Fitting a small helical binder to a NUDIX domain

How does a small protein grip a surface that is mostly polar? This site on the NUDIX domain from Arachnia propionica mixes charged side chains and exposed backbone with a few prolines, valines and histidines. Polar groups give up water when covered, so a binder must offer them new partners while fitting against the nonpolar patches between them.

The target is: MTQTSPARKAVRALLVNGRDELLLIHWEDPLDGHEILEPPGGAVEPDESLEAALLRETAEETGWDIQLCGTPRPHFRKTTWADQTYEGTEWFCLARPLTAGQQTLETYERPWFRGVEWVPIDHLHVSQIPLEPPHLVSVLKDVMGQSPESTGGSLS

The starting binder, 63 residues long, meets it with two helices: LEEEIADYERAIKLREGRMAQKAEEKEKAEGEEQELLKKQLRTLQKVKDQYEEDRDAYKELLQ

Modelled complex:
């Protein structure tokens, strides 16, 4: 099997707090204004492990220091942003916030950044802002090992 | 696989709603504003088409 383009390695932290809320970044597309909720993450740098990239990207984008839980798991992702379509394997890893929990607010840095949100996991399927990837709930279940720990996922 | 299909169908519906809203704004707009809204609708259609392709791929696996 031949790969003709360089594979982009990227990581995404699925950061879940003690209230079963997932930390998501709210972006608005600079060209068409569409909005997404996406886990913190980004490209792995040369000579950087997946784990190091997870810690670095989460701290840079959200100000949270995190503890990784388990092993990063690969999921193929295809997304369209700023009139560009990107695809590749992204590595998702469950994480927990460390006690200091300080957000670094770089709200002026980019016009497309709208902030970060803690979204209850049981509300992900009814979010009024589309998730990226749309099947994020399935990805979350994969990294949690199909745990039923999120009891709020039902509509009680 | 059914959950992924439902997730994509929900995402598509949200995009359709946003596009309908912008189409109404476009009908009321003129000049530069209307041309901007036309461009935005074109790129939003591209996003929706991508979701539909992914949803259809999941449906094919469910076969």
């Amino acid at each position: 099997m031949t790969q003709t383009s360089p594979a982009r390695k990227a990581v995404r932290a699925l950061l879940v707090n003690g209230r079963d809320e997932l930390l998501l970044i709210h972006w608005e597309d600079p060209l068409d204004g569409h909005e997404i909720l996406e886990p913190p993450g980004g490209a792995v740098e040369p000579d950087e492990s997946l784990e190091a990239a997870l810690l670095r990207e989460t701290a840079e984008e959200t100000g949270w220091d995190i503890q990784l839980c388990g092993t990063p798991r690969p999921h193929f992702r295809k997304t369209t942003w700023a009139d560009q379509t990107y695809e590749g394997t992204e590595w998702f890893c469950l994480a927990r916030p460390l006690t200091a929990g300080q957000q670094t607010l770089e709200t002026y840095e980019r016009p497309w950044f709208r902030g970060v949100e803690w979204v209850p996991i049981d509300h992900l399927h009814v979010s009024q802002i589309p998730l990226e990837p749309p099947h994020l709930v399935s990805v979350l279940k994969d990294v949690m090992g199909q745990s039923p720990e999120s009891t709020g996922g039902s509509l009680s | 696989l059914e959950e992924e299909i439902a997730d994509y169908e929900r995402a598509i519906k949200l995009r359709e709603g946003r596009m309908a809203q912008k189409a109404e704004e476009k009908e009321k707009a003129e000049g530069e504003e209307q041309e901007l809204l036309k461009k935005q609708l074109r790129t939003l259609q591209k996003v929706k088409d991508q979701y539909e392709e992914d949803r259809d791929a999941y449906k094919e696996l469910l076969q």

All structures and outcomes here are computed, with each mutation's effect inferred from how a predicted interface is rated rather than from measurement. Every mutation is made in the binder, and each mutant is compared with the baseline, the best design so far.

After Asp7 to Tyr, in the first helix, how well does the binder bind? Probably far less well. Asp7 rests against the target's His135, whereas the mutant cannot be placed reliably on the target. The larger ring may be hard to accommodate in this sequence. The starting design remains the baseline.

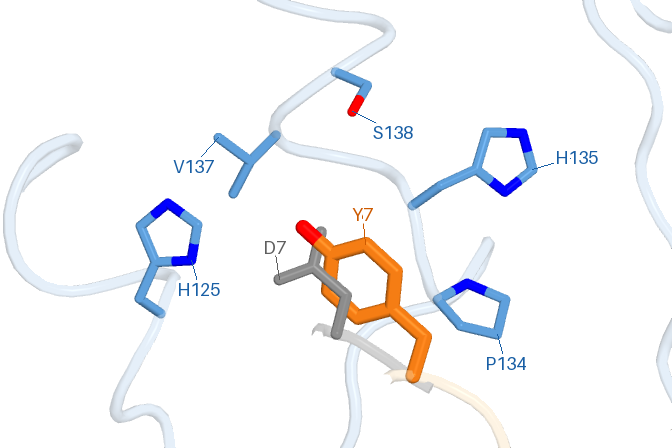
Asp7 to Tyr near the target's His135 and Val137, with the old side chain gray, the new one orange and target residues blue. In every panel, a dashed line is a polar contact in that particular model; the description keeps to bonds found in a majority of the models.

Should we expect Arg18 to Ile, in the same helix, to leave binding intact or change it? The prediction is a change for the worse. Arg18 forms a salt bridge with the target's Glu35 and a hydrogen bond to its Gly33 backbone. Isoleucine's side chain can do neither, which may explain why no dependable pose emerges. Arg18 stays.

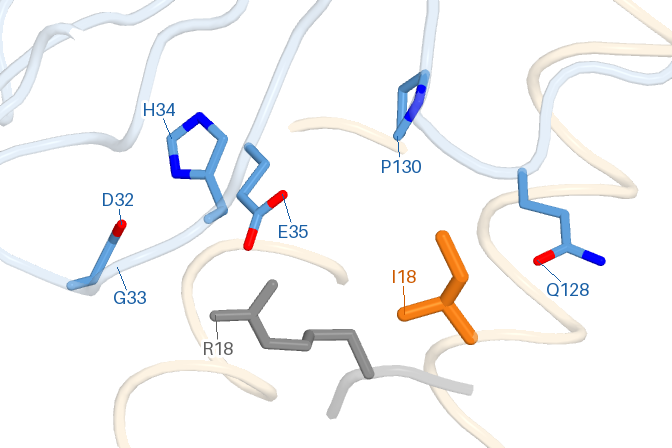
Arg18 to Ile beside the target's Gly33 and Glu35.

Is Gln40 to Lys, in the second helix, expected to increase affinity? No, a large decrease is expected. Gln40 lies against the target's Asp32, so a positive charge looks attractive, yet the mutant's placement becomes uncertain. The contacts do not explain this, and we keep Gln40.

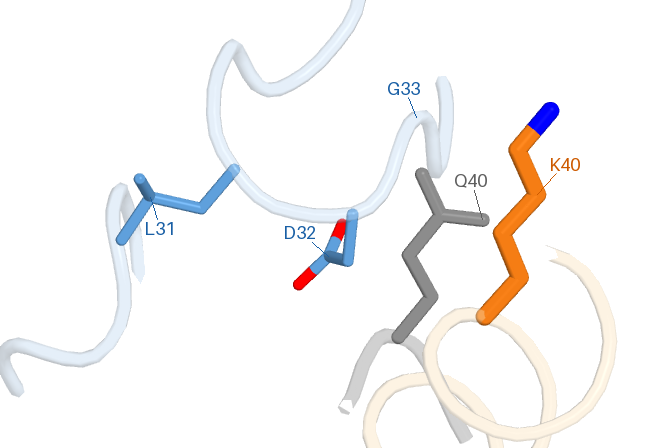
Gln40 to Lys beside the target's Asp32.

Take Asp7 to Tyr, Arg10 to Tyr, Thr43 to Ser and Gln50 to Asn together: does predicted binding drop? No, it climbs, and this mutant becomes the baseline.

In the first helix, Tyr7 touches the target's Val137 as well as His135. Tyr10 keeps arginine's hydrogen bonds to the target's Val126 and Ser127 backbone, gives up His125 and bonds to Gln128. In the second helix, Ser43 retains the hydrogen bond to the target's Asp32 but leaves Asp83. Asn50 still lies against the target's Lys78 and adds hydrogen bonds to Thr80 and Thr85, while the binder's Asp54 gains a salt bridge with that lysine. No single mutation can take the credit. Since Tyr7 fares so poorly alone, its effect appears to depend on its companions.

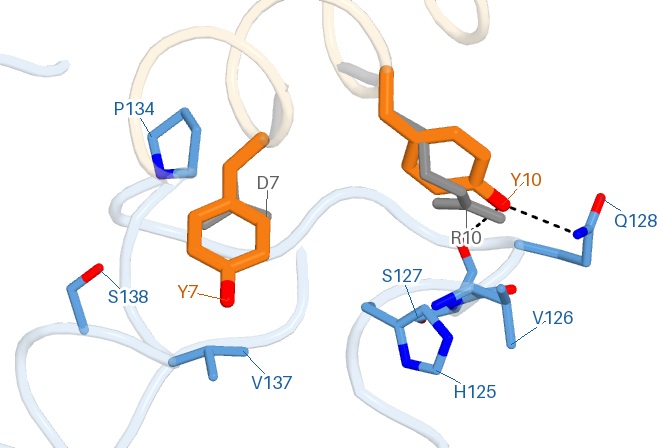
Arg10 to Tyr and Asp7 to Tyr near the target's Val126, Ser127, Gln128 and Val137.

Would Leu14 to Tyr, in the first helix, be a gain or a loss? A predicted loss. Leucine fits against the target's Gln128 and Pro130, while tyrosine keeps only Pro130. The binder's Tyr10 also shifts, leaving the target's Val126 for the Gln128 backbone. The ring plausibly disturbs its neighbor, so Leu14 remains.

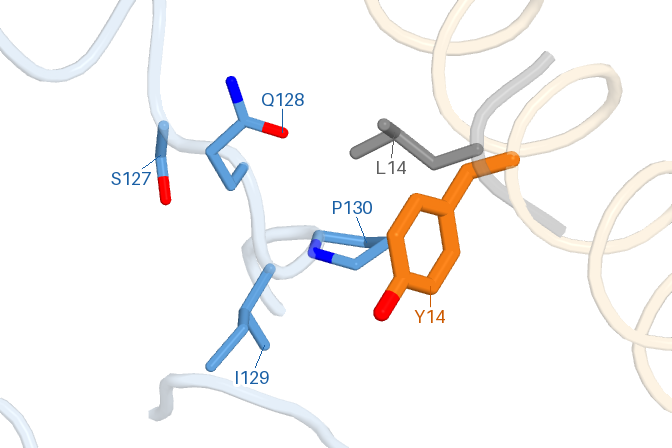
Leu14 to Tyr near the target's Gln128 and Pro130.

With the next residue changed, Arg15 to Glu, how well does the binder bind? Probably less well. Arginine lies along the target's His34 and Pro130 and hydrogen-bonds to its Glu35 backbone. Glutamate only grazes the first two and loses the bond. It seems too short, and its charge may be unwelcome near Glu35. We retain Arg15.

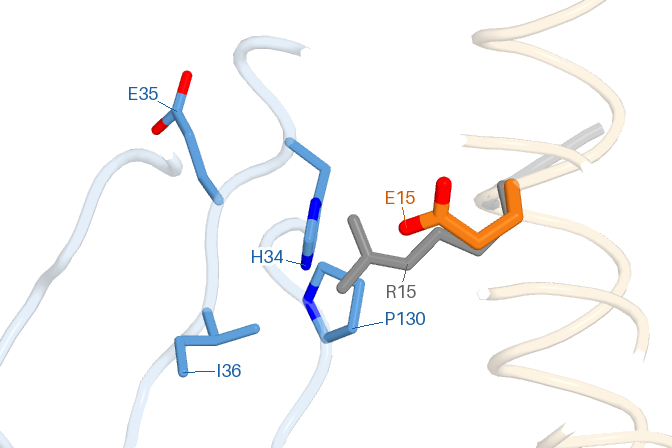
Arg15 to Glu near the target's His34, Glu35 and Pro130.

Should Asp54 to Gln, in the second helix, leave binding intact or change it? It is predicted to change it for the better, and Gln54 joins the baseline. The salt bridge to the target's Lys78 gives way to a hydrogen bond with that residue's backbone. The binder's Asn50 also bonds to this backbone, releasing the target's Thr80. Neutral amides may suit this strand because a backbone is a steadier partner than a flexible lysine tip.

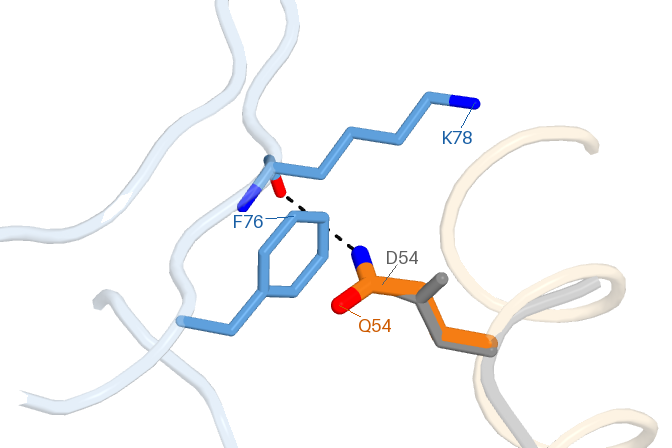
Asp54 to Gln beside the target's Phe76 and Lys78.

Are Tyr10 to Asn, Arg15 to Met, Arg18 to Ser and Asn50 to Asp together expected to raise affinity? No, a steep fall is expected, with no trustworthy pose. All four original residues hydrogen-bond to target backbone, at Val126 and Ser127, Glu35, Gly33 and Lys78 respectively. Disturbing these anchors on both helices may be the cause, though we cannot apportion blame. The baseline stands.

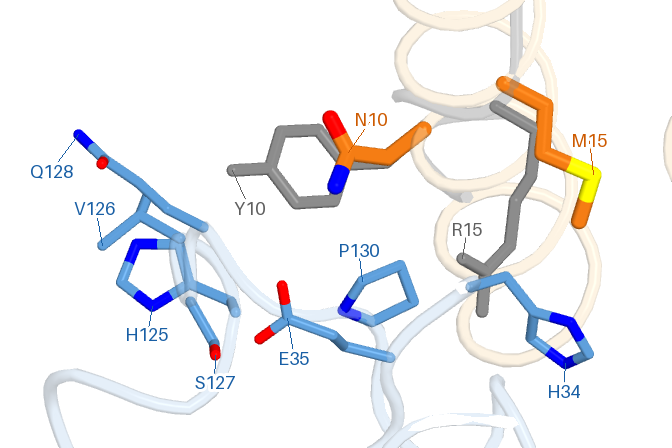
Tyr10 to Asn and Arg15 to Met, overlaid on the baseline's pose, near the target's Val126, Ser127 and Glu35.

Consider Glu4 to Ile, early in the first helix: does predicted binding drop? Yes, it drops. Glutamate accepts a hydrogen bond from the target's Ser138, while isoleucine leaves that serine and leans on His135. The nonpolar contact apparently fails to repay the lost bond, so Glu4 stays.

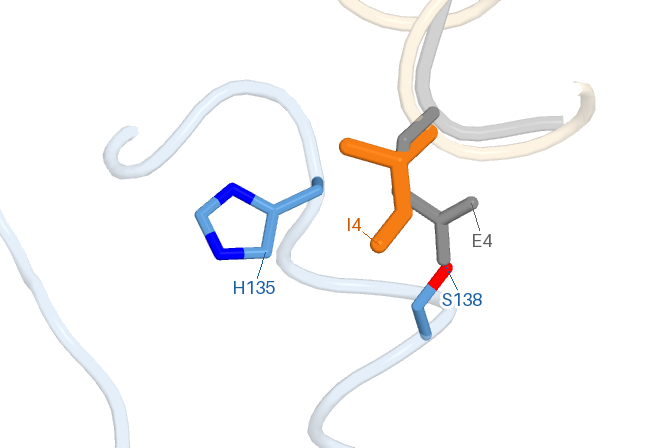
Glu4 to Ile near the target's His135 and Ser138.

One helical turn along, would Tyr8 to Ile be a gain or a loss? A loss, as modelled. Tyr8 covers the target's Pro134 and His135 and hydrogen-bonds to the histidine. Isoleucine reaches only the proline, and the binder's Tyr7 swings away from His135 and Val137. The ring at position 8 may therefore also help seat its neighbor, and we keep it.

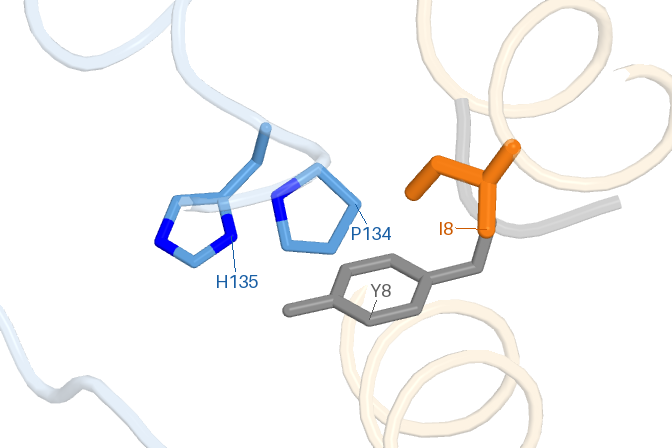
Tyr8 to Ile beside the target's Pro134 and His135.

After Glu3 to Arg, near the binder's N-terminus, how well does it bind? Probably about as well as before. A salt bridge with the target's Lys141 is replaced by neighboring positive charges, so the pairing seems to contribute little, perhaps because water screens it. With nothing gained, Glu3 remains.

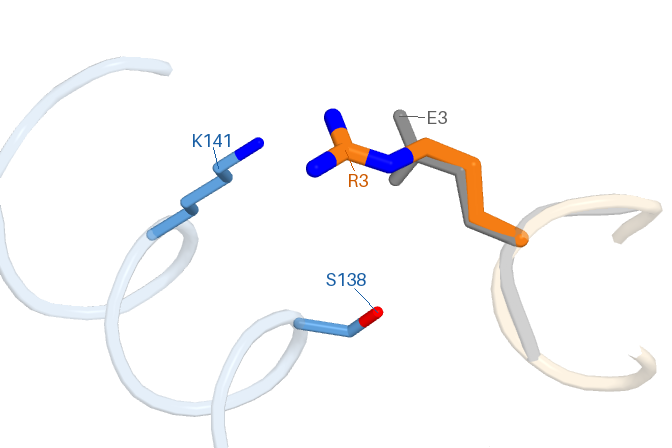
Glu3 to Arg near the target's Ser138 and Lys141.

Should we expect Glu4 to Tyr, Ser43 to His, Lys46 to Asn and Tyr58 to Leu together to leave binding intact? No, it is predicted to weaken. Tyr4 touches the target's His135 and Ser138 but lacks the bond to the serine. His43 moves its hydrogen bond from the target's Asp32 to Asp83, while Asn46 loses lysine's salt bridge to Asp83. Leu58 gives up a faint contact with the target's His135. The lost polar pairings may add up, and none of these mutations is kept.

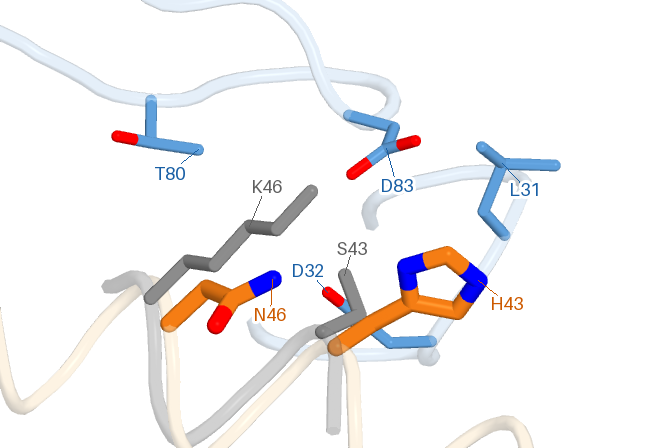
Ser43 to His and Lys46 to Asn near the target's Asp32 and Asp83.

Is the combination of Ala11 to Tyr, Arg18 to Asn, Leu44 to Phe and Asn50 to Thr expected to increase affinity? No, a large decrease is expected. Tyr11 spreads from the target's Pro134 onto Pro130 and Leu131, while the binder's Leu14 loses Pro130. Phe44 keeps leucine's partners, the target's Asp32 and His34. Asn18 makes no lasting contact, and Thr50 bonds to the target's Thr80 instead of the Lys78 backbone. Crowding and lost anchors are both plausible causes. The baseline is unchanged.

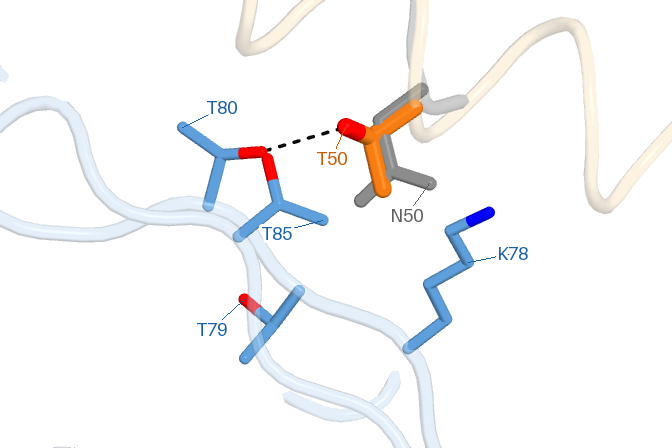
Asn50 to Thr near the target's Lys78, Thr79 and Thr80.

Now take Glu4 to Lys, Arg18 to Tyr, Val47 to Leu and Asn50 to Thr: does predicted binding drop? Yes, sharply, and the mutant has no reliable placement. The original residues engage the target's Ser138, Gly33 and Glu35, Thr80, and Lys78 respectively. Positions 4 and 18 are both sensitive when mutated alone, which makes them suspects without clearing the others. We set this mutant aside.

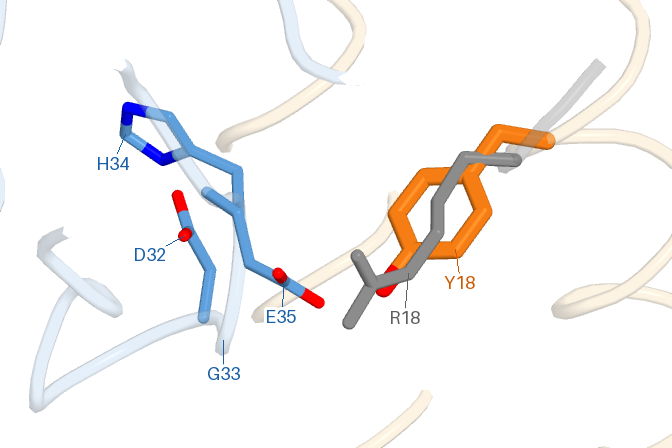
Arg18 to Tyr, overlaid on the baseline's pose, near the target's Gly33 and Glu35.

Would Glu4 to Asp, Tyr7 to Phe, Tyr8 to Phe and Tyr10 to Leu, all in the first helix, be a gain or a loss? A large predicted loss. Asp4 still bonds to the target's Ser138, and Phe7 nestles among its Leu124, His125, Leu131, Pro134 and Val137. But Phe8 loses the hydrogen bond to the target's His135, and Leu10 loses those to the Val126 and Ser127 backbone. Wider nonpolar contact seems not to replace these bonds, so the baseline holds.

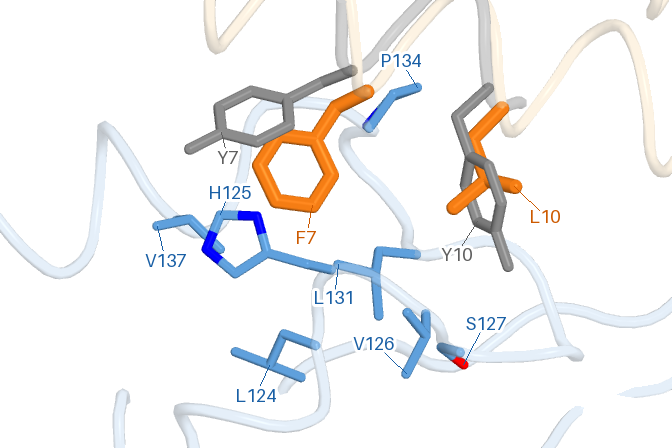
Tyr7 to Phe and Tyr10 to Leu near the target's Leu124, Val126, Ser127 and Pro134.

After Gln54 to Lys, how well does the binder bind? Probably far less well. Glutamine bonds to the backbone of the target's Lys78, whereas the mutant's pose is unresolved. Repulsion between the lysines is a reasonable guess, since both acidic Asp and neutral Gln are accommodated here. Gln54 stays.

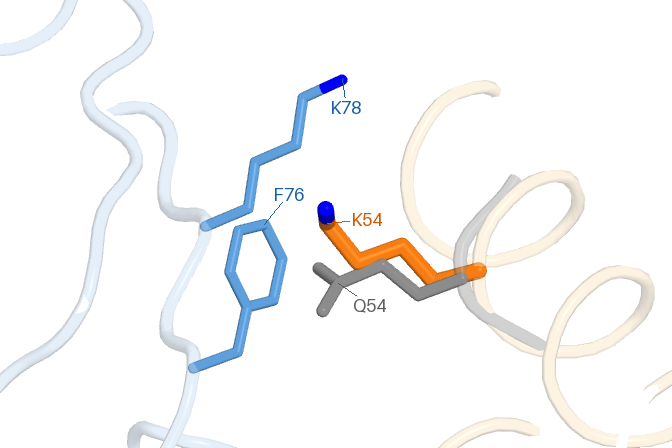
Gln54 to Lys, overlaid on the baseline's pose, beside the target's Phe76 and Lys78.

Should Tyr10 to Glu, Ser43 to Arg, Val47 to Ile and Asn50 to Asp together leave binding intact or change it? They are predicted to make it much worse, with no credible pose. Glu10 and Asp50 place charged acceptors where neutral residues bond to target backbone. Arg43 and Ile47 add bulk beside the target's Asp32 and Thr80. Any of these could matter, and none is adopted.

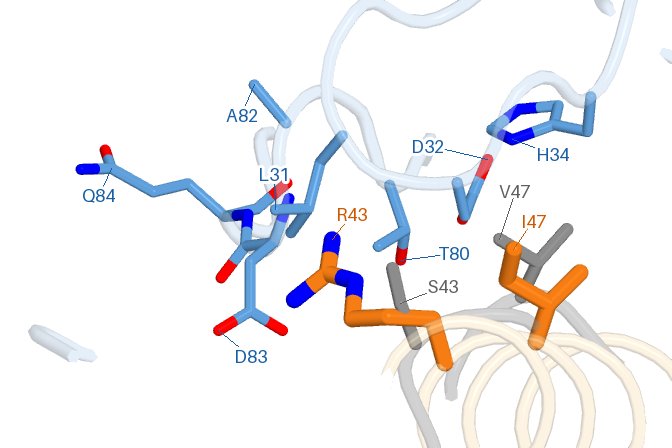
Ser43 to Arg and Val47 to Ile, overlaid on the baseline's pose, near the target's Asp32 and Thr80.

The best design overall carries Asp7 to Tyr, Arg10 to Tyr, Thr43 to Ser, Gln50 to Asn and Asp54 to Gln. It is predicted to bind far better than the starting design, with a confidently modelled interface.

Its sequence is: LEEEIAYYEYAIKLREGRMAQKAEEKEKAEGEEQELLKKQLRSLQKVKDNYEEQRDAYKELLQ

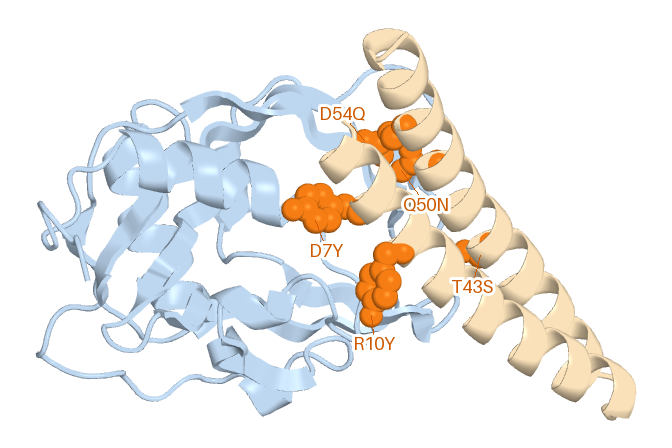
The whole final complex, with the target pale blue, the binder pale orange and side chains that differ from the start as orange spheres.

So what does this target want? On the binder's first helix, the predictions favor an acceptor at position 4 for the target's Ser138, tyrosine at 8 for its Pro134 and His135, and leucine at 14 against its Pro130. They favor long, positive hydrogen-bond donors at 15 and 18 for the target's Gly33 to Glu35 stretch. Tyrosines at 7 and 10 are supported only as part of a set with Ser43 and Asn50, and position 3 tolerates either charge.

On the second helix, the predictions favor neutral amides: Gln40 beside the target's Asp32, and Gln54, accompanied by Asn50, at its Lys78 backbone. They disfavor lysine at 40 or 54, a bulky ring at 14, and trading hydrogen bonds, especially those to target backbone, for nonpolar contact alone.